Scientist: The feature of this site that catches my eye is a lysine in an exposed loop, a positive charge beside strands lined with valine and isoleucine. The target is 40S ribosomal protein S27A, and we want a small protein that binds it.
The target sequence: MHKYDEALQEGMCCVVNGIFVKTSSGKTIALEVKCSDTIGNVKAMIQNKEGISPDEQVVIFNKMVPEDIDTLTYFYIKNESTLTLITKSKGDANICPDL
The starting binder, 84 residues: SRASLIVETMLIVLNTGASPDAIKAFFRNNALMLKRISKSKEVKSLGDDIIKVLDAAPPGYLSKDDISRLKDIAERMDKVIKNQ
That lysine is K63. Around it I see N62 and M64 in the same loop, V58, I60, T84, I86 and T87 on the strands, and S24, S25, K88 and S89 in other loops. How far can we trust what we say about binding here?

Colleague: Only as far as a model goes. Every structure and every binding effect we discuss is a computational prediction, with no laboratory measurement behind it. For the starting binder, the model doesn't even settle on a placement against the target.

Scientist: The first design makes one change, A25L, on helix 2 of the binder. With no reliable placement, we can't say what A25 touches. How would A25L change the interaction with the target?

Colleague: It is predicted to weaken it, so the parent stays as it is. L25 has no dependable placement either, so the contacts can't explain the result. All we know is that the added greasy bulk doesn't help.

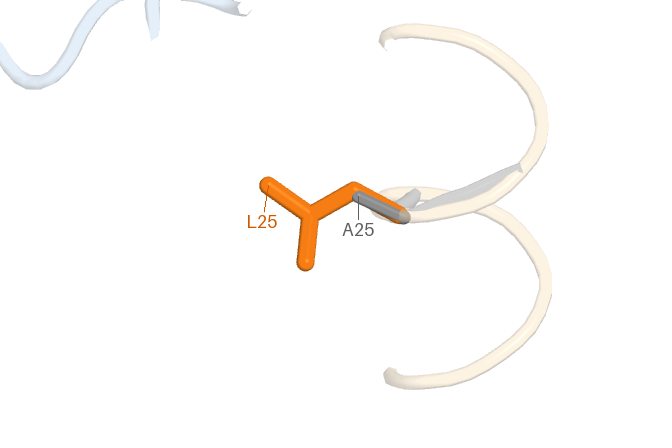
A25L in close-up, with the old binder laid onto the new pose, the old side chain in gray and the new one in orange; no target residue is close enough to be drawn in blue. Here and below, any dashes link polar atoms that lie close in one sampled model; the discussion ignores those that don't recur across predictions.

Scientist: Next is S19T, in the loop between helices 1 and 2. The contacts of S19 are equally unknown. Is the variant an improvement or a regression over the parent?

Colleague: An improvement, by prediction, and T19 joins the parent. The model now finds a placement: the backbone of T19 hydrogen-bonds with the backbone of the target's T87, and its side chain rests against K88. Serine could make the same backbone bond, so the extra methyl group may be what helps, by filling space near K88.

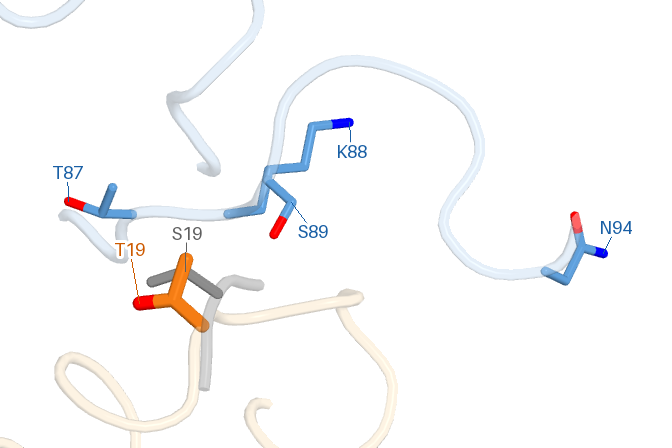
S19T in close-up, with target residues T87, K88, S89 and N94.

Scientist: Now there are contacts to reason from. This design pairs I12M on helix 1 with F26E on helix 2. In the parent, I12 lies against K63, and F26 covers S24, T84 and I86. Is the effect on affinity positive, negative or null?

Colleague: Strongly negative, as predicted, and the parent is kept. The placement is lost, and both sets of contacts go with it. A charged glutamate is a poor stand-in for an aromatic ring beside I86, though the pair can't tell us how much I12M contributes.

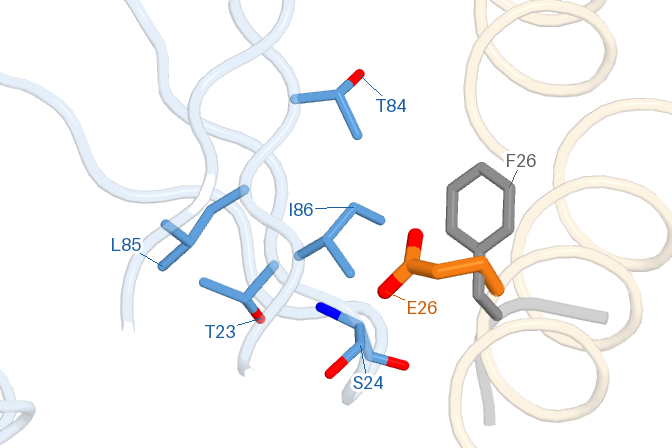
F26E in close-up, with target residues T23, S24, T84, L85 and I86.

Scientist: The next design combines L5D on helix 1 with A22T on helix 2. L5 sits against K63 and A22 against T87. An aspartate near a lysine sounds attractive. How would the two changes alter the interaction?

Colleague: They are expected to weaken it, so neither is carried forward. No reliable placement remains, so D5 can't be credited with any bond to K63. The design gives up a greasy side chain at 5 and adds bulk at 22, and either could be costly.

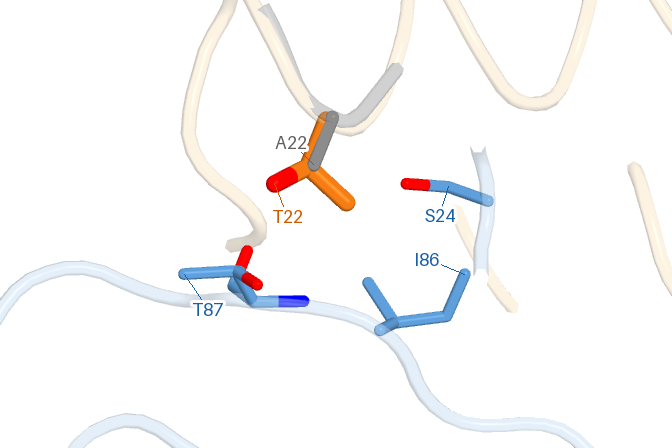
A22T in close-up, with the variant laid onto the earlier design's pose and target residues S24, I86 and T87.

Scientist: Here G17E, in the loop after helix 1, comes with F26S. G17 only grazes K88 and S89, while F26 still covers S24, T84 and I86. Improvement or regression?

Colleague: A large regression in the predictions, and the parent is unchanged. The placement disappears again. Serine is too small and too polar to replace the phenylalanine's contacts, which probably matters, but G17E may share the blame.

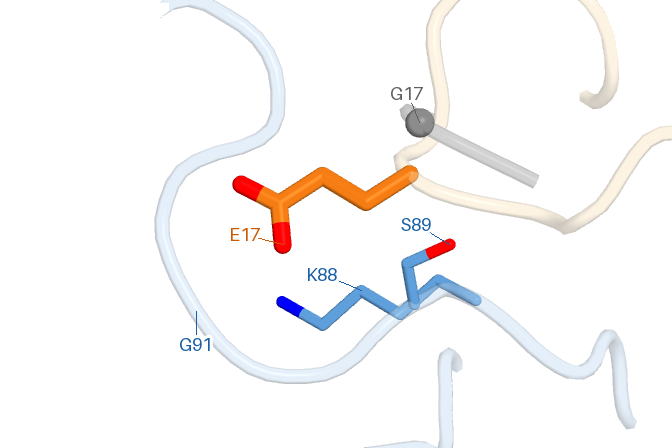
G17E in close-up, with the variant laid onto the earlier design's pose and target residues K88, S89 and G91.

Scientist: Then I12E with T19R. I12 touches K63; T19 has its backbone bond to T87 and its contact with K88. Positive, negative or null for affinity?

Colleague: Negative, the model says, and the parent stays. No placement survives. R19 would bring a positive charge towards K88, which is also positive, and that may hurt. E12 has the opposite charge to K63, yet that doesn't rescue the design.

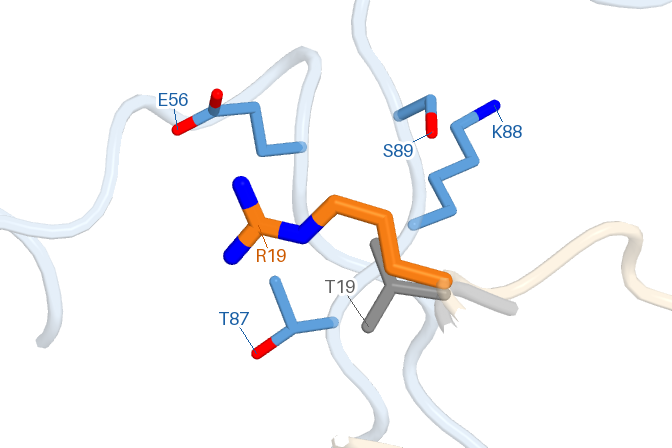
T19R in close-up, with the variant laid onto the earlier design's pose and target residues E56, T87, K88 and S89.

Scientist: F26L comes alone this time. Leucine is greasy too, so it might keep the contacts with S24, T84 and I86. How would it change the interaction?

Colleague: It is predicted to weaken it greatly, and F26 is retained. The model can't place this variant with any confidence. With a single change, the loss belongs to position 26: being greasy isn't enough, and the larger, flat aromatic ring seems to be what the site needs.

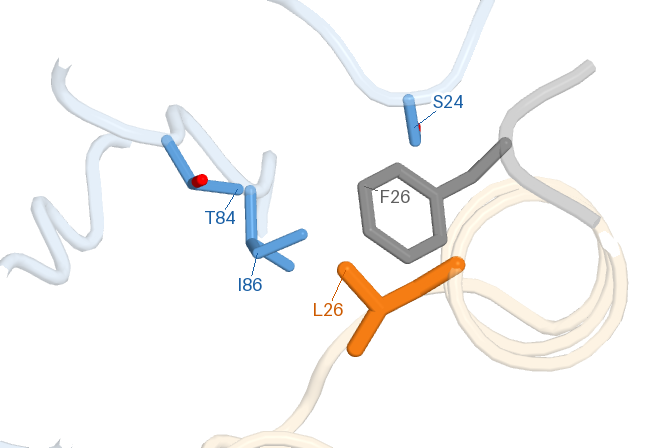
F26L in close-up, with target residues S24, T84 and I86.

Scientist: T9Q is on helix 1, where T9 lies against I60. Is the longer, polar side chain an improvement or a regression?

Colleague: A predicted improvement, so Q9 enters the parent. It keeps the contact with I60, and its side chain adds a hydrogen bond to the backbone of N62. That extra reach, with a polar end, is the likely reason.

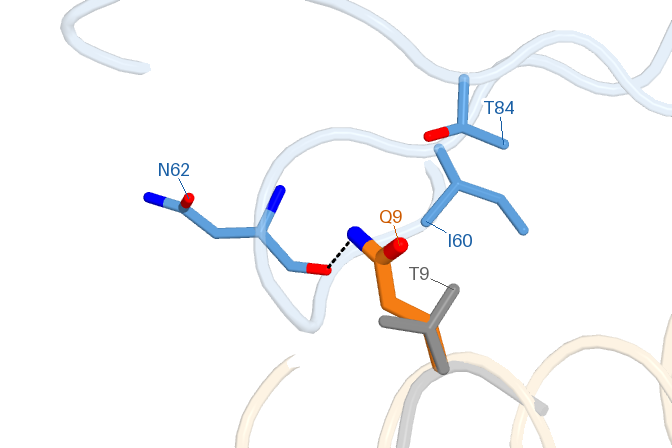
T9Q in close-up, with target residues I60, N62 and T84.

Scientist: Back to position 12, with I12H by itself. I12 is still against K63. What is the effect on affinity?

Colleague: Negative, and by a wide margin in the predictions; I12 stays. The placement is lost. Histidine is more polar than isoleucine and may carry some positive charge, neither of which suits a spot beside a lysine and greasy strand residues.

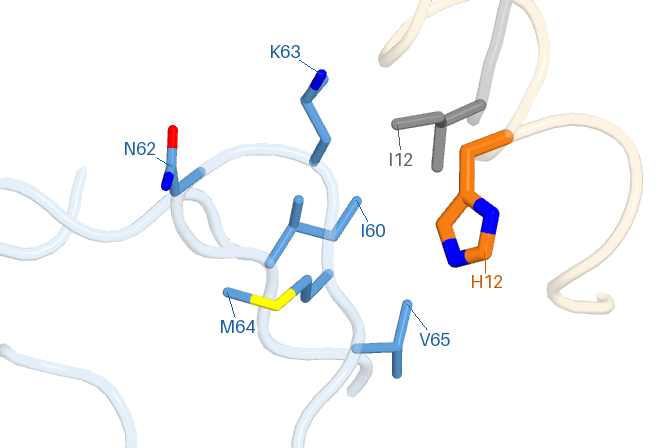
I12H in close-up, with target residues I60, N62, K63, M64 and V65.

Scientist: V13I is a gentler change, one more carbon on helix 1. V13 touches I86. How would it affect the interaction?

Colleague: The model expects it to weaken it, so V13 is kept. I13 still touches I86, so the listed contacts don't show why. Perhaps the space is too tight for the larger side chain.

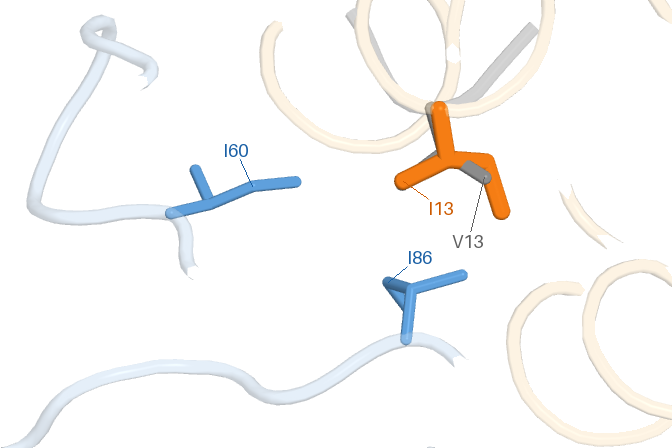
V13I in close-up, with target residues I60 and I86.

Scientist: This design changes two neighbours near the start of helix 1, S4D and L5V. S4 has no steady contact with the target, while L5 lies against N62 and K63. Improvement or regression?

Colleague: An improvement, as computed, and both changes go into the parent. D4 forms a salt bridge with K63. V5 keeps its contact with N62 but leaves K63, and E8 of the binder loses its own salt bridge with that lysine. The opposite charge at 4 probably helps, though we can't separate it from L5V.

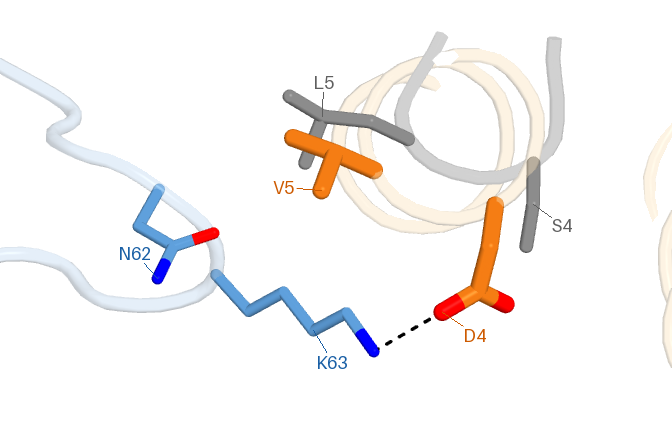
L5V and S4D in close-up, with target residues N62 and K63.

Scientist: Now I12L with A18E. I12 touches I60 and K63 in this parent, and A18, in the loop, just brushes I86, T87 and K88. Positive, negative or null?

Colleague: Negative and large, according to the model, so neither change is kept. The placement is gone. L12 is as greasy as isoleucine but shaped differently, and E18 puts a charge near I86. Either might be to blame.

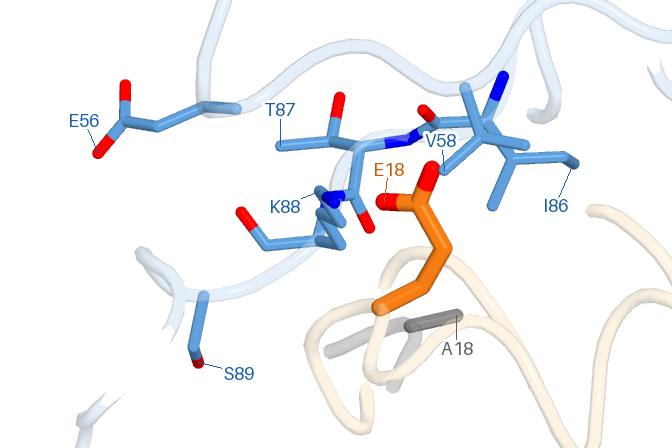
A18E in close-up, with the variant laid onto the earlier design's pose and target residues E56, V58, I86, T87, K88 and S89.

Scientist: E8G on helix 1 comes with T16V in the loop. E8 lies against K63, T16 against V58. How would the pair change the interaction?

Colleague: It is predicted to strengthen it, and the parent takes on both. G8 hardly reaches K63, while V16 stays on V58. K82, on the binder's helix 4, now sits near K63 with the same charge, which shouldn't help. A greasier side chain against V58 is a plausible gain, but E8G can't be ruled out as the source.

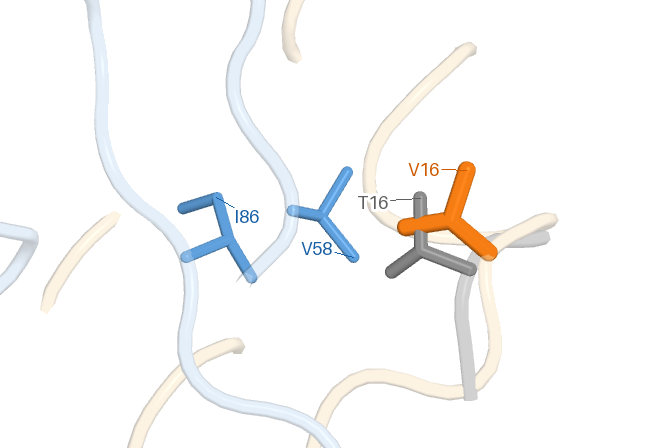
T16V in close-up, with target residues V58 and I86.

Scientist: Q9T and T19S next. Q9 touches I60 and hydrogen-bonds to both the N62 backbone and T84. T19 has its backbone bond to T87 and rests on T87 and K88. Improvement or regression?

Colleague: A regression, by prediction, and the parent holds. T9 keeps only I60, and S19 keeps only the backbone bond. V5 also lets go of N62, and K82 moves away from K63. The shorter side chains probably give up useful contacts, in shares we can't assign.

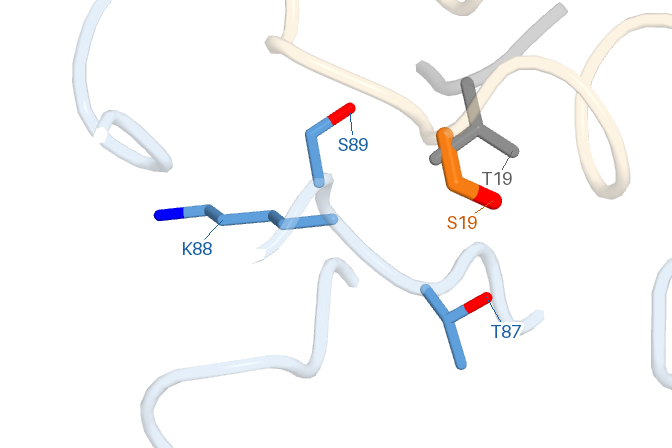
T19S in close-up, with target residues T87, K88 and S89.

Scientist: I67A is on helix 4, where I67 has no steady contact with the target. What does it do to affinity?

Colleague: Null, as far as the model can tell, and I67 stays in the parent. A67 has no steady contact either, so the interface has little reason to notice.

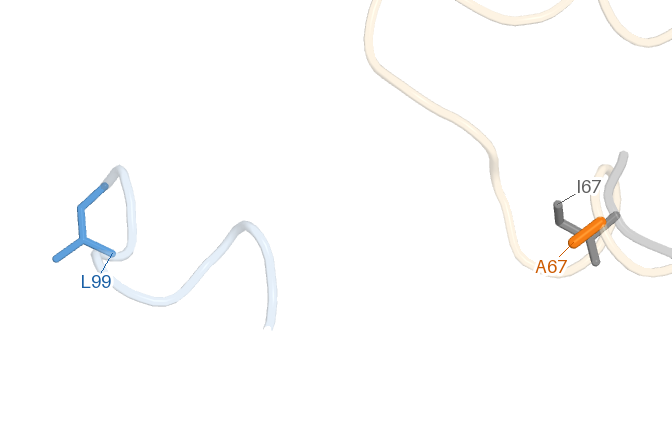
I67A in close-up, with target residue L99.

Scientist: A22G and I23S sit side by side on helix 2. A22 touches T87; I23 has no steady contact. How would they change the interaction?

Colleague: They are predicted to weaken it badly, so the parent is unchanged. The binder shifts on the target. G22 just grazes S24 and S25, and S23 touches nothing steadily. A25, F26 and N29 lose their contacts with S24 and T84, while D4 and I12 pick up new ones on K63 and V65. Glycine loosens helices, which may contribute, but I23S is there too.

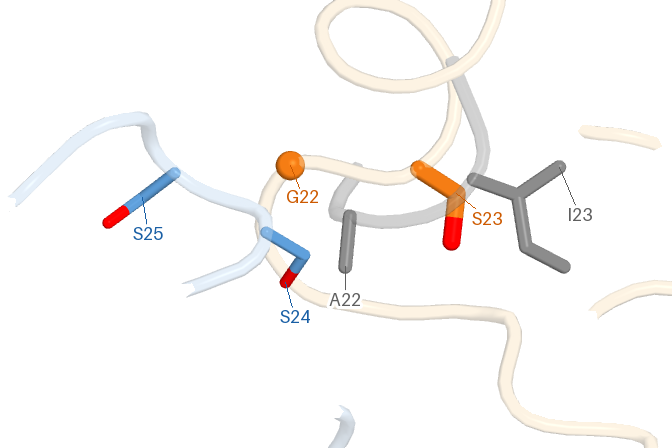
A22G and I23S in close-up, with the old binder laid onto the new pose and target residues S24 and S25.

Scientist: A22S on its own, then, with A22 against T87. Improvement or regression?

Colleague: Neither; it is predicted to perform on par, and A22 remains. S22 still touches T87 and adds hydrogen bonds to S24 and to the T87 backbone, while N29 gains one to the S25 backbone. The cost of pulling polar groups out of water may cancel the benefit.

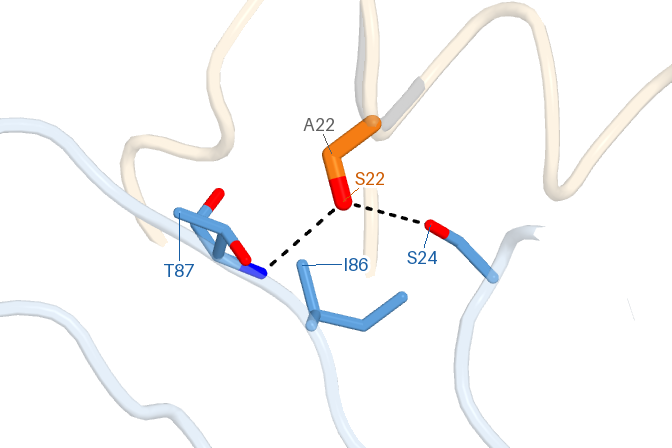
A22S in close-up, with target residues S24, I86 and T87.

Scientist: V16I adds a carbon in the loop, where V16 touches V58. Positive, negative or null?

Colleague: Null, by prediction, so V16 is kept. I16 holds V58 and reaches I86 as well, but the extra greasy contact brings no visible gain.

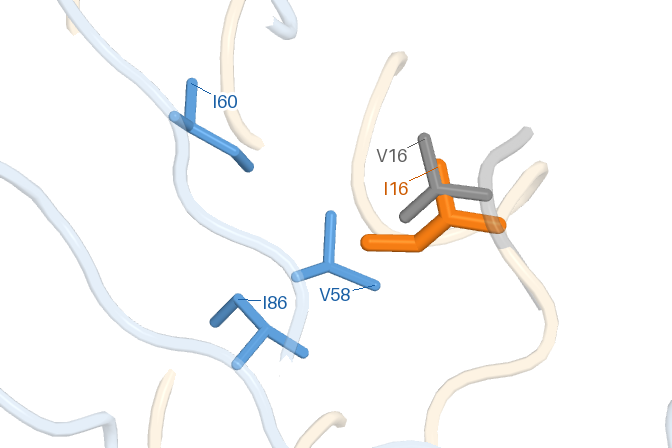
V16I in close-up, with target residues V58, I60 and I86.

Scientist: Then Q9E with A22N. Q9 has I60, the N62 backbone and T84; A22 has T87. How would these change the interaction?

Colleague: They are expected to weaken it severely, and the parent stands. On paper, E9 keeps Q9's contacts and adds K63, while N22 bonds to S24 and the T87 backbone. F26 gains S24, but V5 loses N62, T19 loses T87, and K82 is no longer near K63. The contacts don't explain so large a drop, and the pair doesn't say which change causes it.

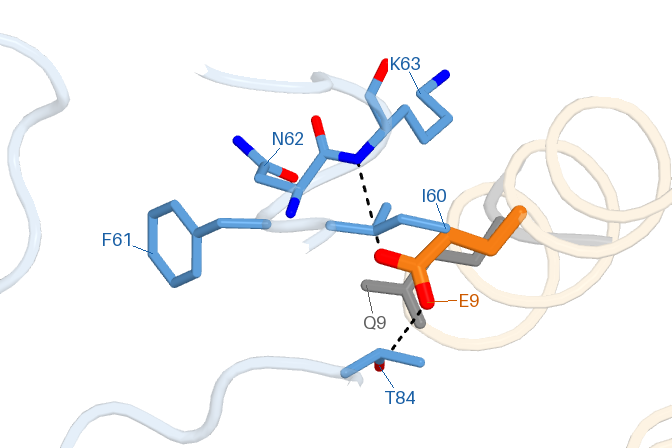
Q9E in close-up, with target residues I60, F61, N62, K63 and T84.

Scientist: So which design ends up best overall?

Colleague: The parent carrying S4D, L5V, E8G, T9Q, T16V and S19T. It is predicted to be far better than the starting binder, with a confident placement.
The final sequence: SRADVIVGQMLIVLNVGATPDAIKAFFRNNALMLKRISKSKEVKSLGDDIIKVLDAAPPGYLSKDDISRLKDIAERMDKVIKNQ

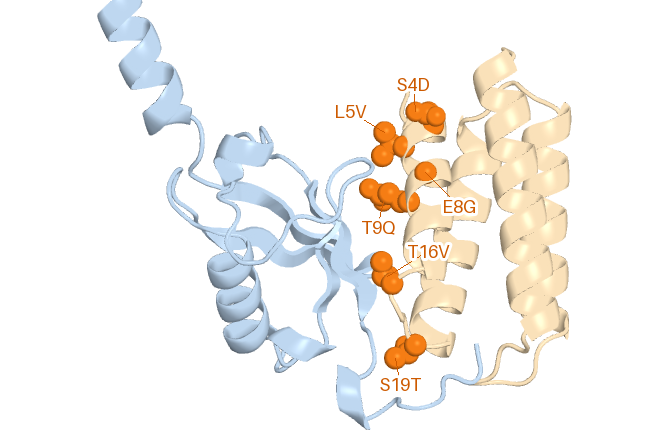
The whole final complex, with the target in pale blue, the binder in pale orange and the side chains that differ from the start as orange spheres.

Scientist: What does this target want from a binder, then?

Colleague: The predictions favor a greasy core with a few well-placed polar contacts. F26 is the clearest case: it covers T84 and I86, and even leucine alone costs a lot. I12, against I60 and K63, should stay isoleucine; histidine alone is very costly, and the designs with methionine, glutamate or leucine there also do worse, though each carries a second change. V13 suits I86 better than isoleucine does. At 16, valine and isoleucine serve equally well against V58.

Scientist: And the polar positions?

Colleague: Q9 earns its place with a side chain that reaches the N62 backbone and T84; threonine is worse alone, and glutamate fares badly in a pair. T19 is favored over serine beside T87 and K88, and arginine looks unwise there, with some doubt because it came with I12E. D4 offers K63 an opposite charge, but its benefit isn't separated from that of V5.

Scientist: What should we avoid?

Colleague: At 22, stay with alanine or serine; threonine, asparagine and glycine all appear in losing pairs. Be wary of glutamate at 17 or 18, though neither is tested alone, and of leucine at 25. Position 67 tolerates a change but offers no gain. K82 still sits near K63 with a like charge, and no design tests it. Above all, don't judge a change by the number of bonds it adds: A22S adds several and is predicted to gain nothing.